Antibody Fv variants against a coiled coil domain-containing protein

Target, a coiled coil domain-containing protein from Gammaproteobacteria: MSKSRDQMVAAIKAQLDETNEMLDDLEKKASKASSDAQAKYEEQIAKLQKQSEEVQTKLTEMAKAGEESWRELLAEAEKMRDAFIHSINYFRSQL

Starting Fv, with heavy chain (HC) and light chain (LC) each numbered sequentially: VH: EVQLVESGGGLVQPGGSLRLSCAASGYDIEYYRSNWVRQAPGKGLEWVGMILAFLDFKRYNQKFKDRFTISVDKSKNTLYLQMNSLRAEDTAVYYCARSDLSPHDNSLDYWGQGTLVTVSS VL: DIQMTQSPSSLSASVGDRVTITCRASKTVSNYLAWYQQKPGKAPKLLIYSASSLQSGVPSRFSGSGSGTDFTLTISSLQPEDFATYYCQQYYVFPYTFGQGTKVEIK

All structures and binding effects described here were computed, not measured.

Variant 1. With HC leucine 55 changed to alanine and LC tyrosine 91 to glutamine, the predicted interaction was strongly disfavoured. HC Leu55 had rested against target Lys13, Gln56 and Leu59, and LC Tyr91 had made a backbone hydrogen bond to target Lys50. No reliable pose emerged. Lost leucine packing was a plausible cause, but neither substitution was tested alone.

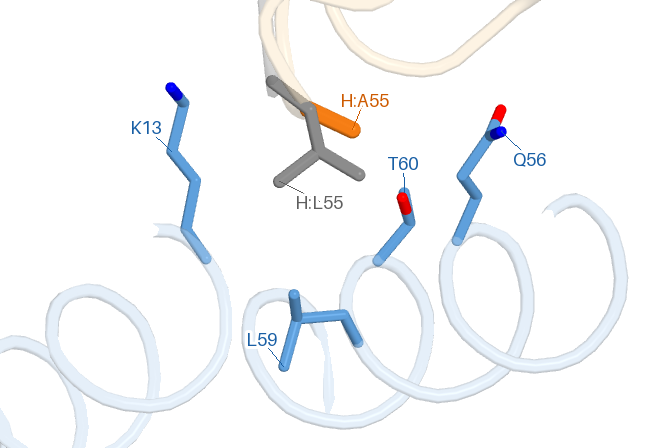
HC leucine 55 to alanine overlaid on the earlier pose, with the old side chain gray, the new one orange, and target Lys13, Gln56, Leu59 and Thr60 blue. Each close-up shows one of several predicted models, with close polar atoms joined by dashes; only those that persist from model to model count as bonds in the text.

Variant 2. Changing HC arginine 33 to tryptophan greatly hindered predicted binding. The arginine had hydrogen-bonded to target Gln56 and the backbone of target Glu53, whereas the variant could not be placed with confidence. A rigid indole probably could not reproduce arginine's reach and multiple hydrogen-bond donors.

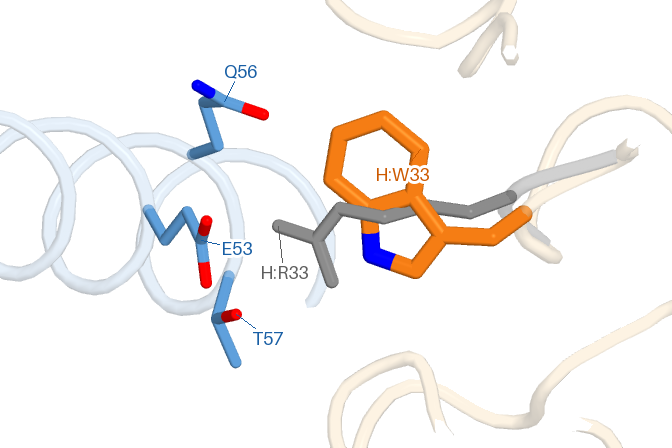
HC arginine 33 to tryptophan overlaid on the earlier pose, with target Glu53, Gln56 and Thr57.

Variant 3. With HC leucine 55 to phenylalanine and LC tyrosine 92 to histidine applied, modelled binding was much reduced. The leucine had packed against target Lys13, Gln56 and Leu59, and the tyrosine against target Ala46 and Lys50. The new pose was uncertain. A ring may have fitted the leucine site poorly, although the histidine could also have contributed.

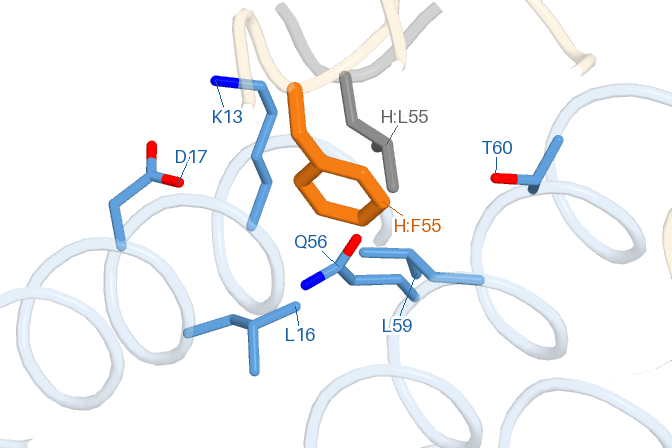
HC leucine 55 to phenylalanine, with target residues including Lys13, Gln56 and Leu59.

Variant 4. Predicted affinity following LC tyrosine 92 to phenylalanine turned out essentially unchanged. Both rings lay against target Ala46 and Lys50, suggesting that the hydroxyl was dispensable. New packing elsewhere, HC Leu101 with target Thr57 and LC Thr28 with target Glu43, brought no clear benefit. The starting design remained the current lead.

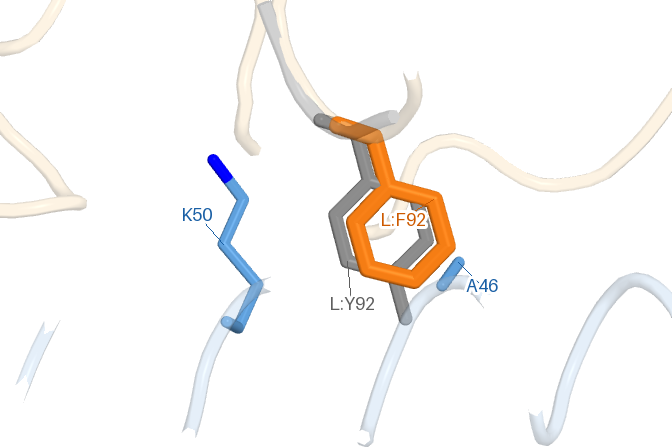
LC tyrosine 92 to phenylalanine, with target Ala46 and Lys50.

Variant 5. With HC leucine 101 to phenylalanine and LC tyrosine 91 to serine, computed binding weakened sharply. HC Leu101 had packed against target Thr60 and made a backbone hydrogen bond to target Thr57, as LC Tyr91 had to target Lys50. No trustworthy pose remained, so crowding by the phenylalanine could not be distinguished from loss of the tyrosine's bulk.

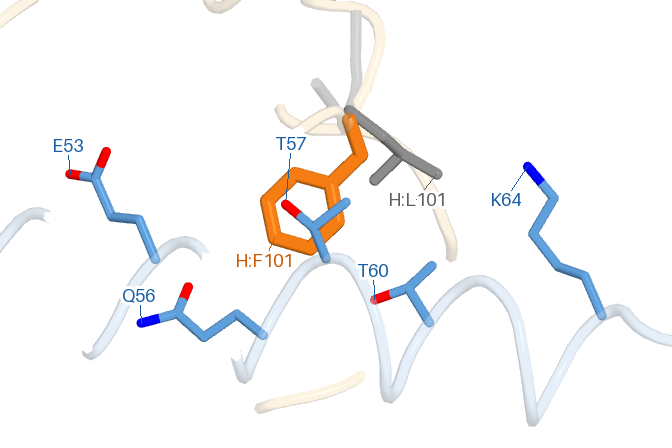
HC leucine 101 to phenylalanine, with target residues including Thr57 and Thr60.

Variant 6. Under the LC tyrosine 32 to histidine variant, the predicted interaction was largely unaffected. Histidine kept the packing against target Lys50 and added a hydrogen bond to it, perhaps worth little in competition with water. The substitution was not kept.

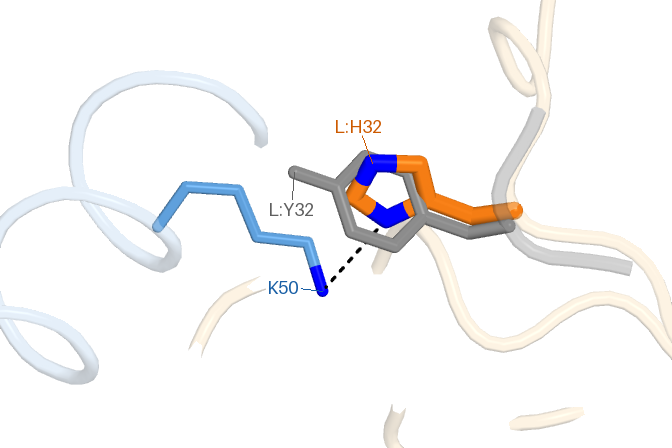
LC tyrosine 32 to histidine, with target Lys50.

Variant 7. For this binder, LC tyrosine 91 to arginine helped predicted binding, and the variant became the current lead. The backbone hydrogen bond to target Lys50 persisted. Elsewhere, LC Phe94 gained packing against target Gln49, while HC Asn106 lost its hydrogen bond to target Glu53. The arginine itself added no target contact, leaving the improvement without a clear explanation.

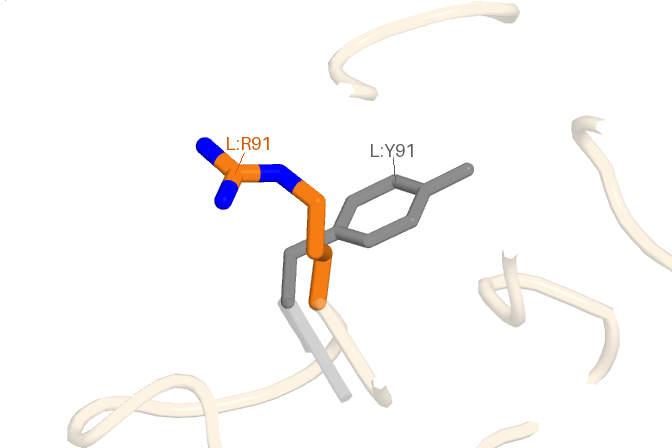
LC tyrosine 91 to arginine, with no target residue near enough to draw.

Variant 8. With HC arginine 33 to glycine applied, modelled binding was greatly reduced. In the current lead, the arginine had hydrogen-bonded to target Thr57 and the backbone of target Glu53. Glycine made no lasting contact, and the pose changed. Together with the tryptophan result, this suggested that the arginine's hydrogen bonds anchored the Fv.

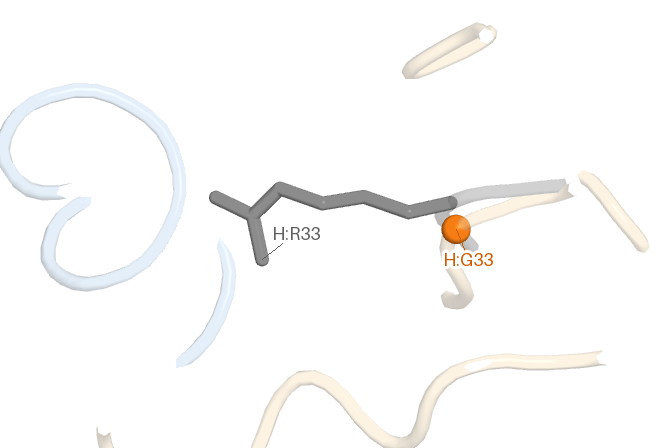
HC arginine 33 to glycine, with the earlier binder overlaid on the variant's pose and no target residue near enough to draw.

Variant 9. Predicted affinity following HC phenylalanine 57 to asparagine and LC phenylalanine 94 to arginine turned out higher, and both entered the current lead. HC Asn57 lay against target Gln56 as the ring had. LC Arg94 retained the packing and backbone hydrogen bond with target Gln49 and added a salt bridge to target Glu27. That charge pairing seemed the likelier source of the gain, though this variant did not isolate it.

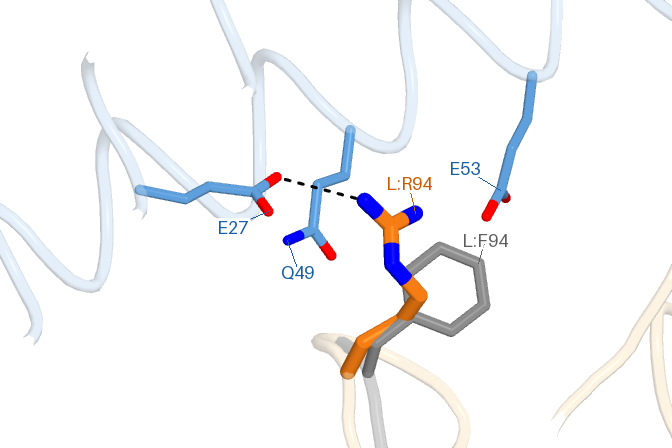
LC phenylalanine 94 to arginine, with target Glu27, Gln49 and Glu53.

Variant 10. With LC tyrosine 92 to leucine, computed binding held about steady. Leucine kept the contact with target Ala46 but lacked the backbone hydrogen bond to target Lys50. An aliphatic side chain apparently covered the small alanine as well as a ring did. The current lead was retained.

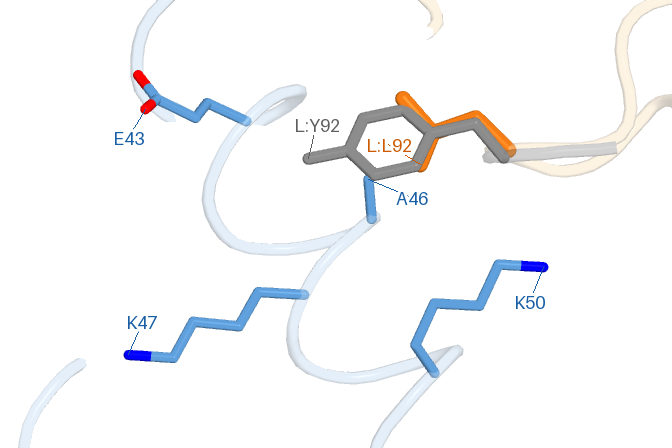
LC tyrosine 92 to leucine, with target Glu43, Ala46, Lys47 and Lys50.

Variant 11. When LC tyrosine 92 to leucine was combined with LC arginine 94 to phenylalanine, the predicted interaction was disfavoured. LC Leu92 now leaned on target Lys50 instead of Ala46, and LC Phe94 kept only the packing against target Gln49. New bonds from HC Arg59 to target Glu27 and HC Asn57 to target Gln56 did not compensate. Since the leucine alone had been neutral, the decline pointed to losing LC Arg94, with its salt bridge and backbone hydrogen bond.

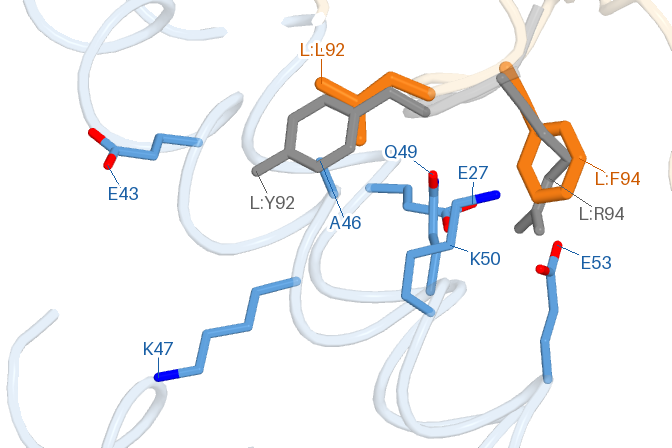
LC tyrosine 92 to leucine and LC arginine 94 to phenylalanine, with target residues including Glu27, Ala46, Gln49 and Lys50.

Variant 12. Together, HC tyrosine 31 to threonine and LC arginine 91 to glutamate were predicted to be roughly binding-neutral and were not adopted. HC Thr31 still met target Thr60 and Lys64, and LC Glu91 kept the backbone hydrogen bond to target Lys50. Target Glu53 regained its hydrogen bond with HC Asn106 but lost packing with HC Arg33. Tolerance of the charge reversal argued against positive charge explaining variant 7.

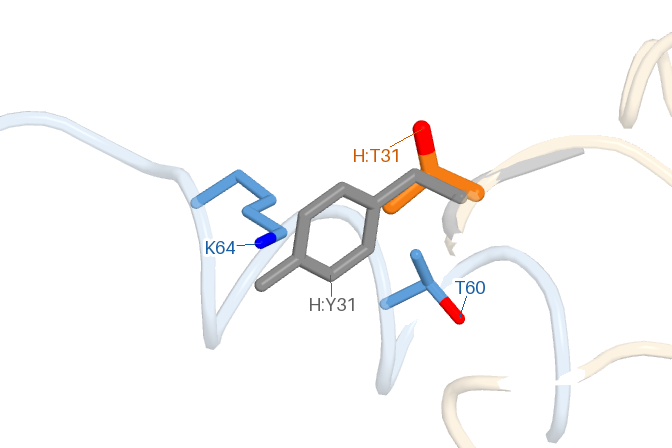
HC tyrosine 31 to threonine, with target Thr60 and Lys64.

Variant 13. With HC asparagine 57 to histidine and LC lysine 27 to valine applied, modelled binding was broadly maintained. Histidine preserved the packing against target Gln56. Valine only grazed target Glu42, where the lysine had packed and formed a salt bridge, so that bridge probably contributed little. Neither substitution was carried forward.

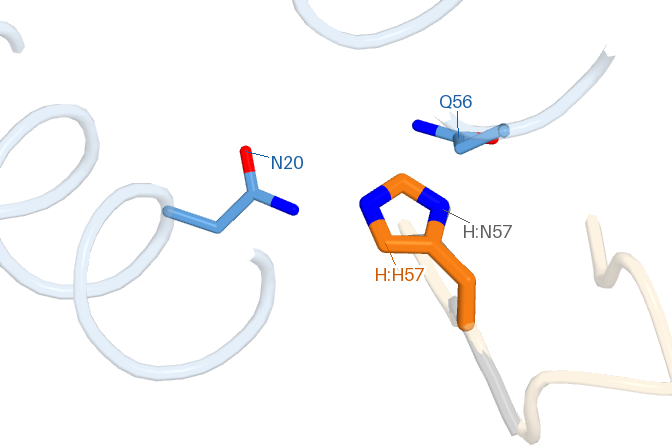
HC asparagine 57 to histidine, with target Asn20 and Gln56.

Variant 14. Predicted affinity following HC asparagine 57 to phenylalanine and LC tyrosine 32 to aspartate came out higher, making this the current lead. The restored HC Phe57 still packed against target Gln56, while LC Asp32 replaced packing against target Lys50 with a salt bridge. LC Arg94 now paired with target Glu53, and LC Ile2 and Val93 gained contact with target Glu42. Matching the lysine's charge was a plausible explanation, although the aspartate was never tested alone.

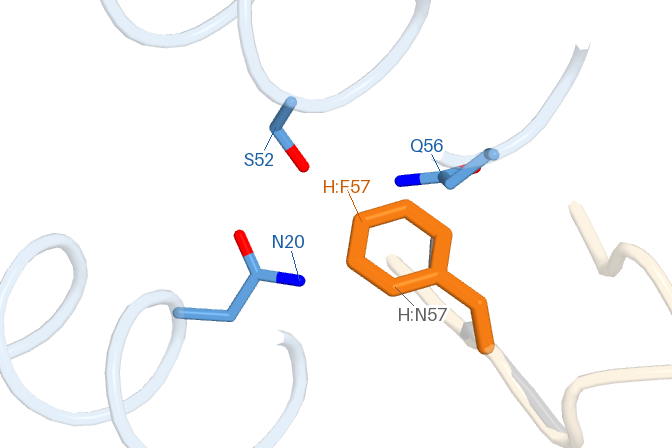
HC asparagine 57 to phenylalanine, with target Asn20, Ser52 and Gln56.

Variant 15. With HC leucine 101 to alanine and LC arginine 94 to phenylalanine, computed binding weakened greatly. Both backbone hydrogen bonds survived, but the alanine no longer reached target Thr60 and the phenylalanine could not form the salt bridge to target Glu53. LC Ile2 and Val93 also lost contact with target Glu42. Packing and charge probably both mattered, in unknown proportions.

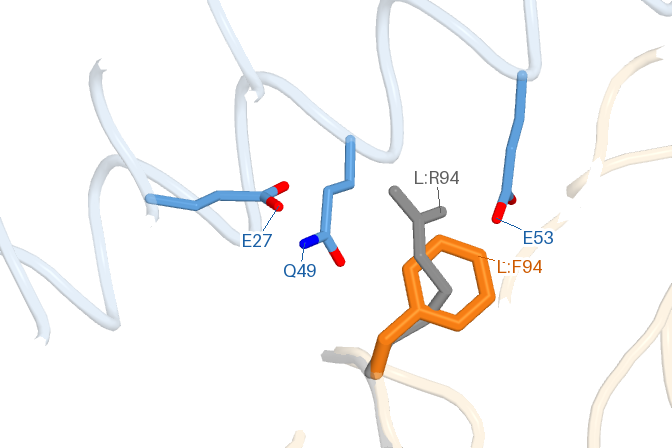
LC arginine 94 to phenylalanine, with target Glu27, Gln49 and Glu53.

Variant 16. Under HC leucine 52 to valine and LC tyrosine 92 to phenylalanine, the predicted interaction was disfavoured. The leucine had brushed target Gln56 and Thr60, and the valine brushed only Gln56. LC Phe92 stayed against target Ala46 and HC Pro103 gained contact with target Lys50, but HC Arg33 lost its hydrogen bond to target Gln56. Because LC Phe92 had been neutral in the starting design, the valine was the likelier cause, perhaps by unsettling HC Arg33.

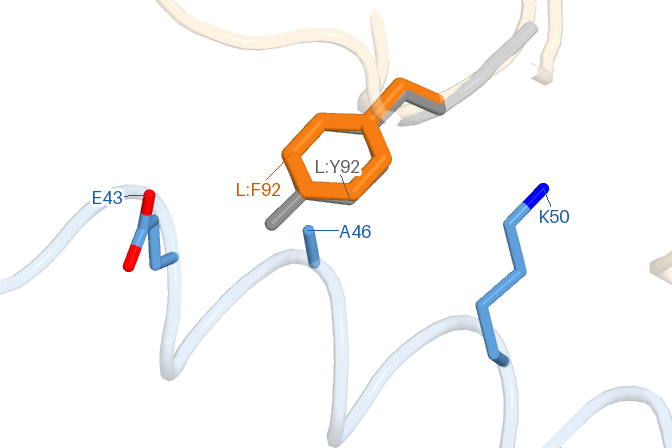
LC tyrosine 92 to phenylalanine, with target Glu43, Ala46 and Lys50.

The best design was variant 14, which had a confidently modelled interface and was predicted to bind far better than the start. It carried LC tyrosine 32 to aspartate, LC tyrosine 91 to arginine and LC phenylalanine 94 to arginine, with the HC back at its original sequence.

Final design: VH: EVQLVESGGGLVQPGGSLRLSCAASGYDIEYYRSNWVRQAPGKGLEWVGMILAFLDFKRYNQKFKDRFTISVDKSKNTLYLQMNSLRAEDTAVYYCARSDLSPHDNSLDYWGQGTLVTVSS VL: DIQMTQSPSSLSASVGDRVTITCRASKTVSNDLAWYQQKPGKAPKLLIYSASSLQSGVPSRFSGSGSGTDFTLTISSLQPEDFATYYCQQRYVRPYTFGQGTKVEIK

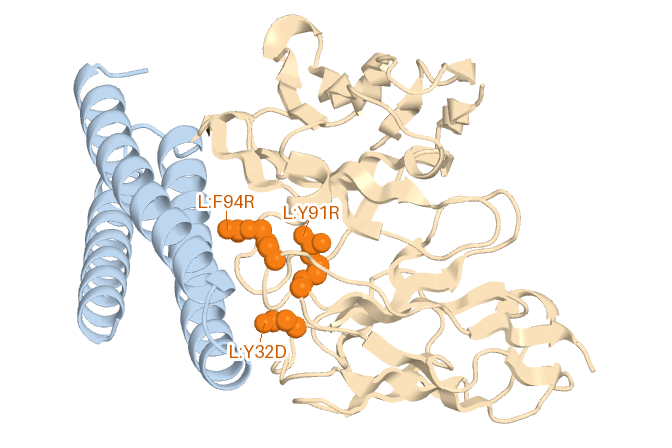
The whole final complex, with the target pale blue, the binder pale orange and the side chains that differ from the start as orange spheres.

On the LC, the predictions favoured charges complementary to the target's helical surface: arginine at 94 for target Glu27 or Glu53 and, less certainly, aspartate at 32 for target Lys50. Arginine was preferred to tyrosine at LC 91, though apparently not for its charge. LC 92 accepted tyrosine, phenylalanine or leucine against target Ala46, and HC 31, HC 57 and LC 27 also appeared tolerant.

On the HC, the predictions favoured keeping Arg33 as a hydrogen-bond donor near target Glu53 and Gln56, with medium-sized hydrophobic side chains nearby: Leu55 against target Lys13, Gln56 and Leu59, and Leu101 against target Thr60. HC Phe54, HC Arg59 and LC Tyr96 also contacted the target but were never varied. The clearest changes to avoid were replacing HC Arg33 and reverting LC Arg94. Resizing HC Leu55 or Leu101, or shortening HC Leu52, also looked unfavourable, although that evidence came only from paired substitutions.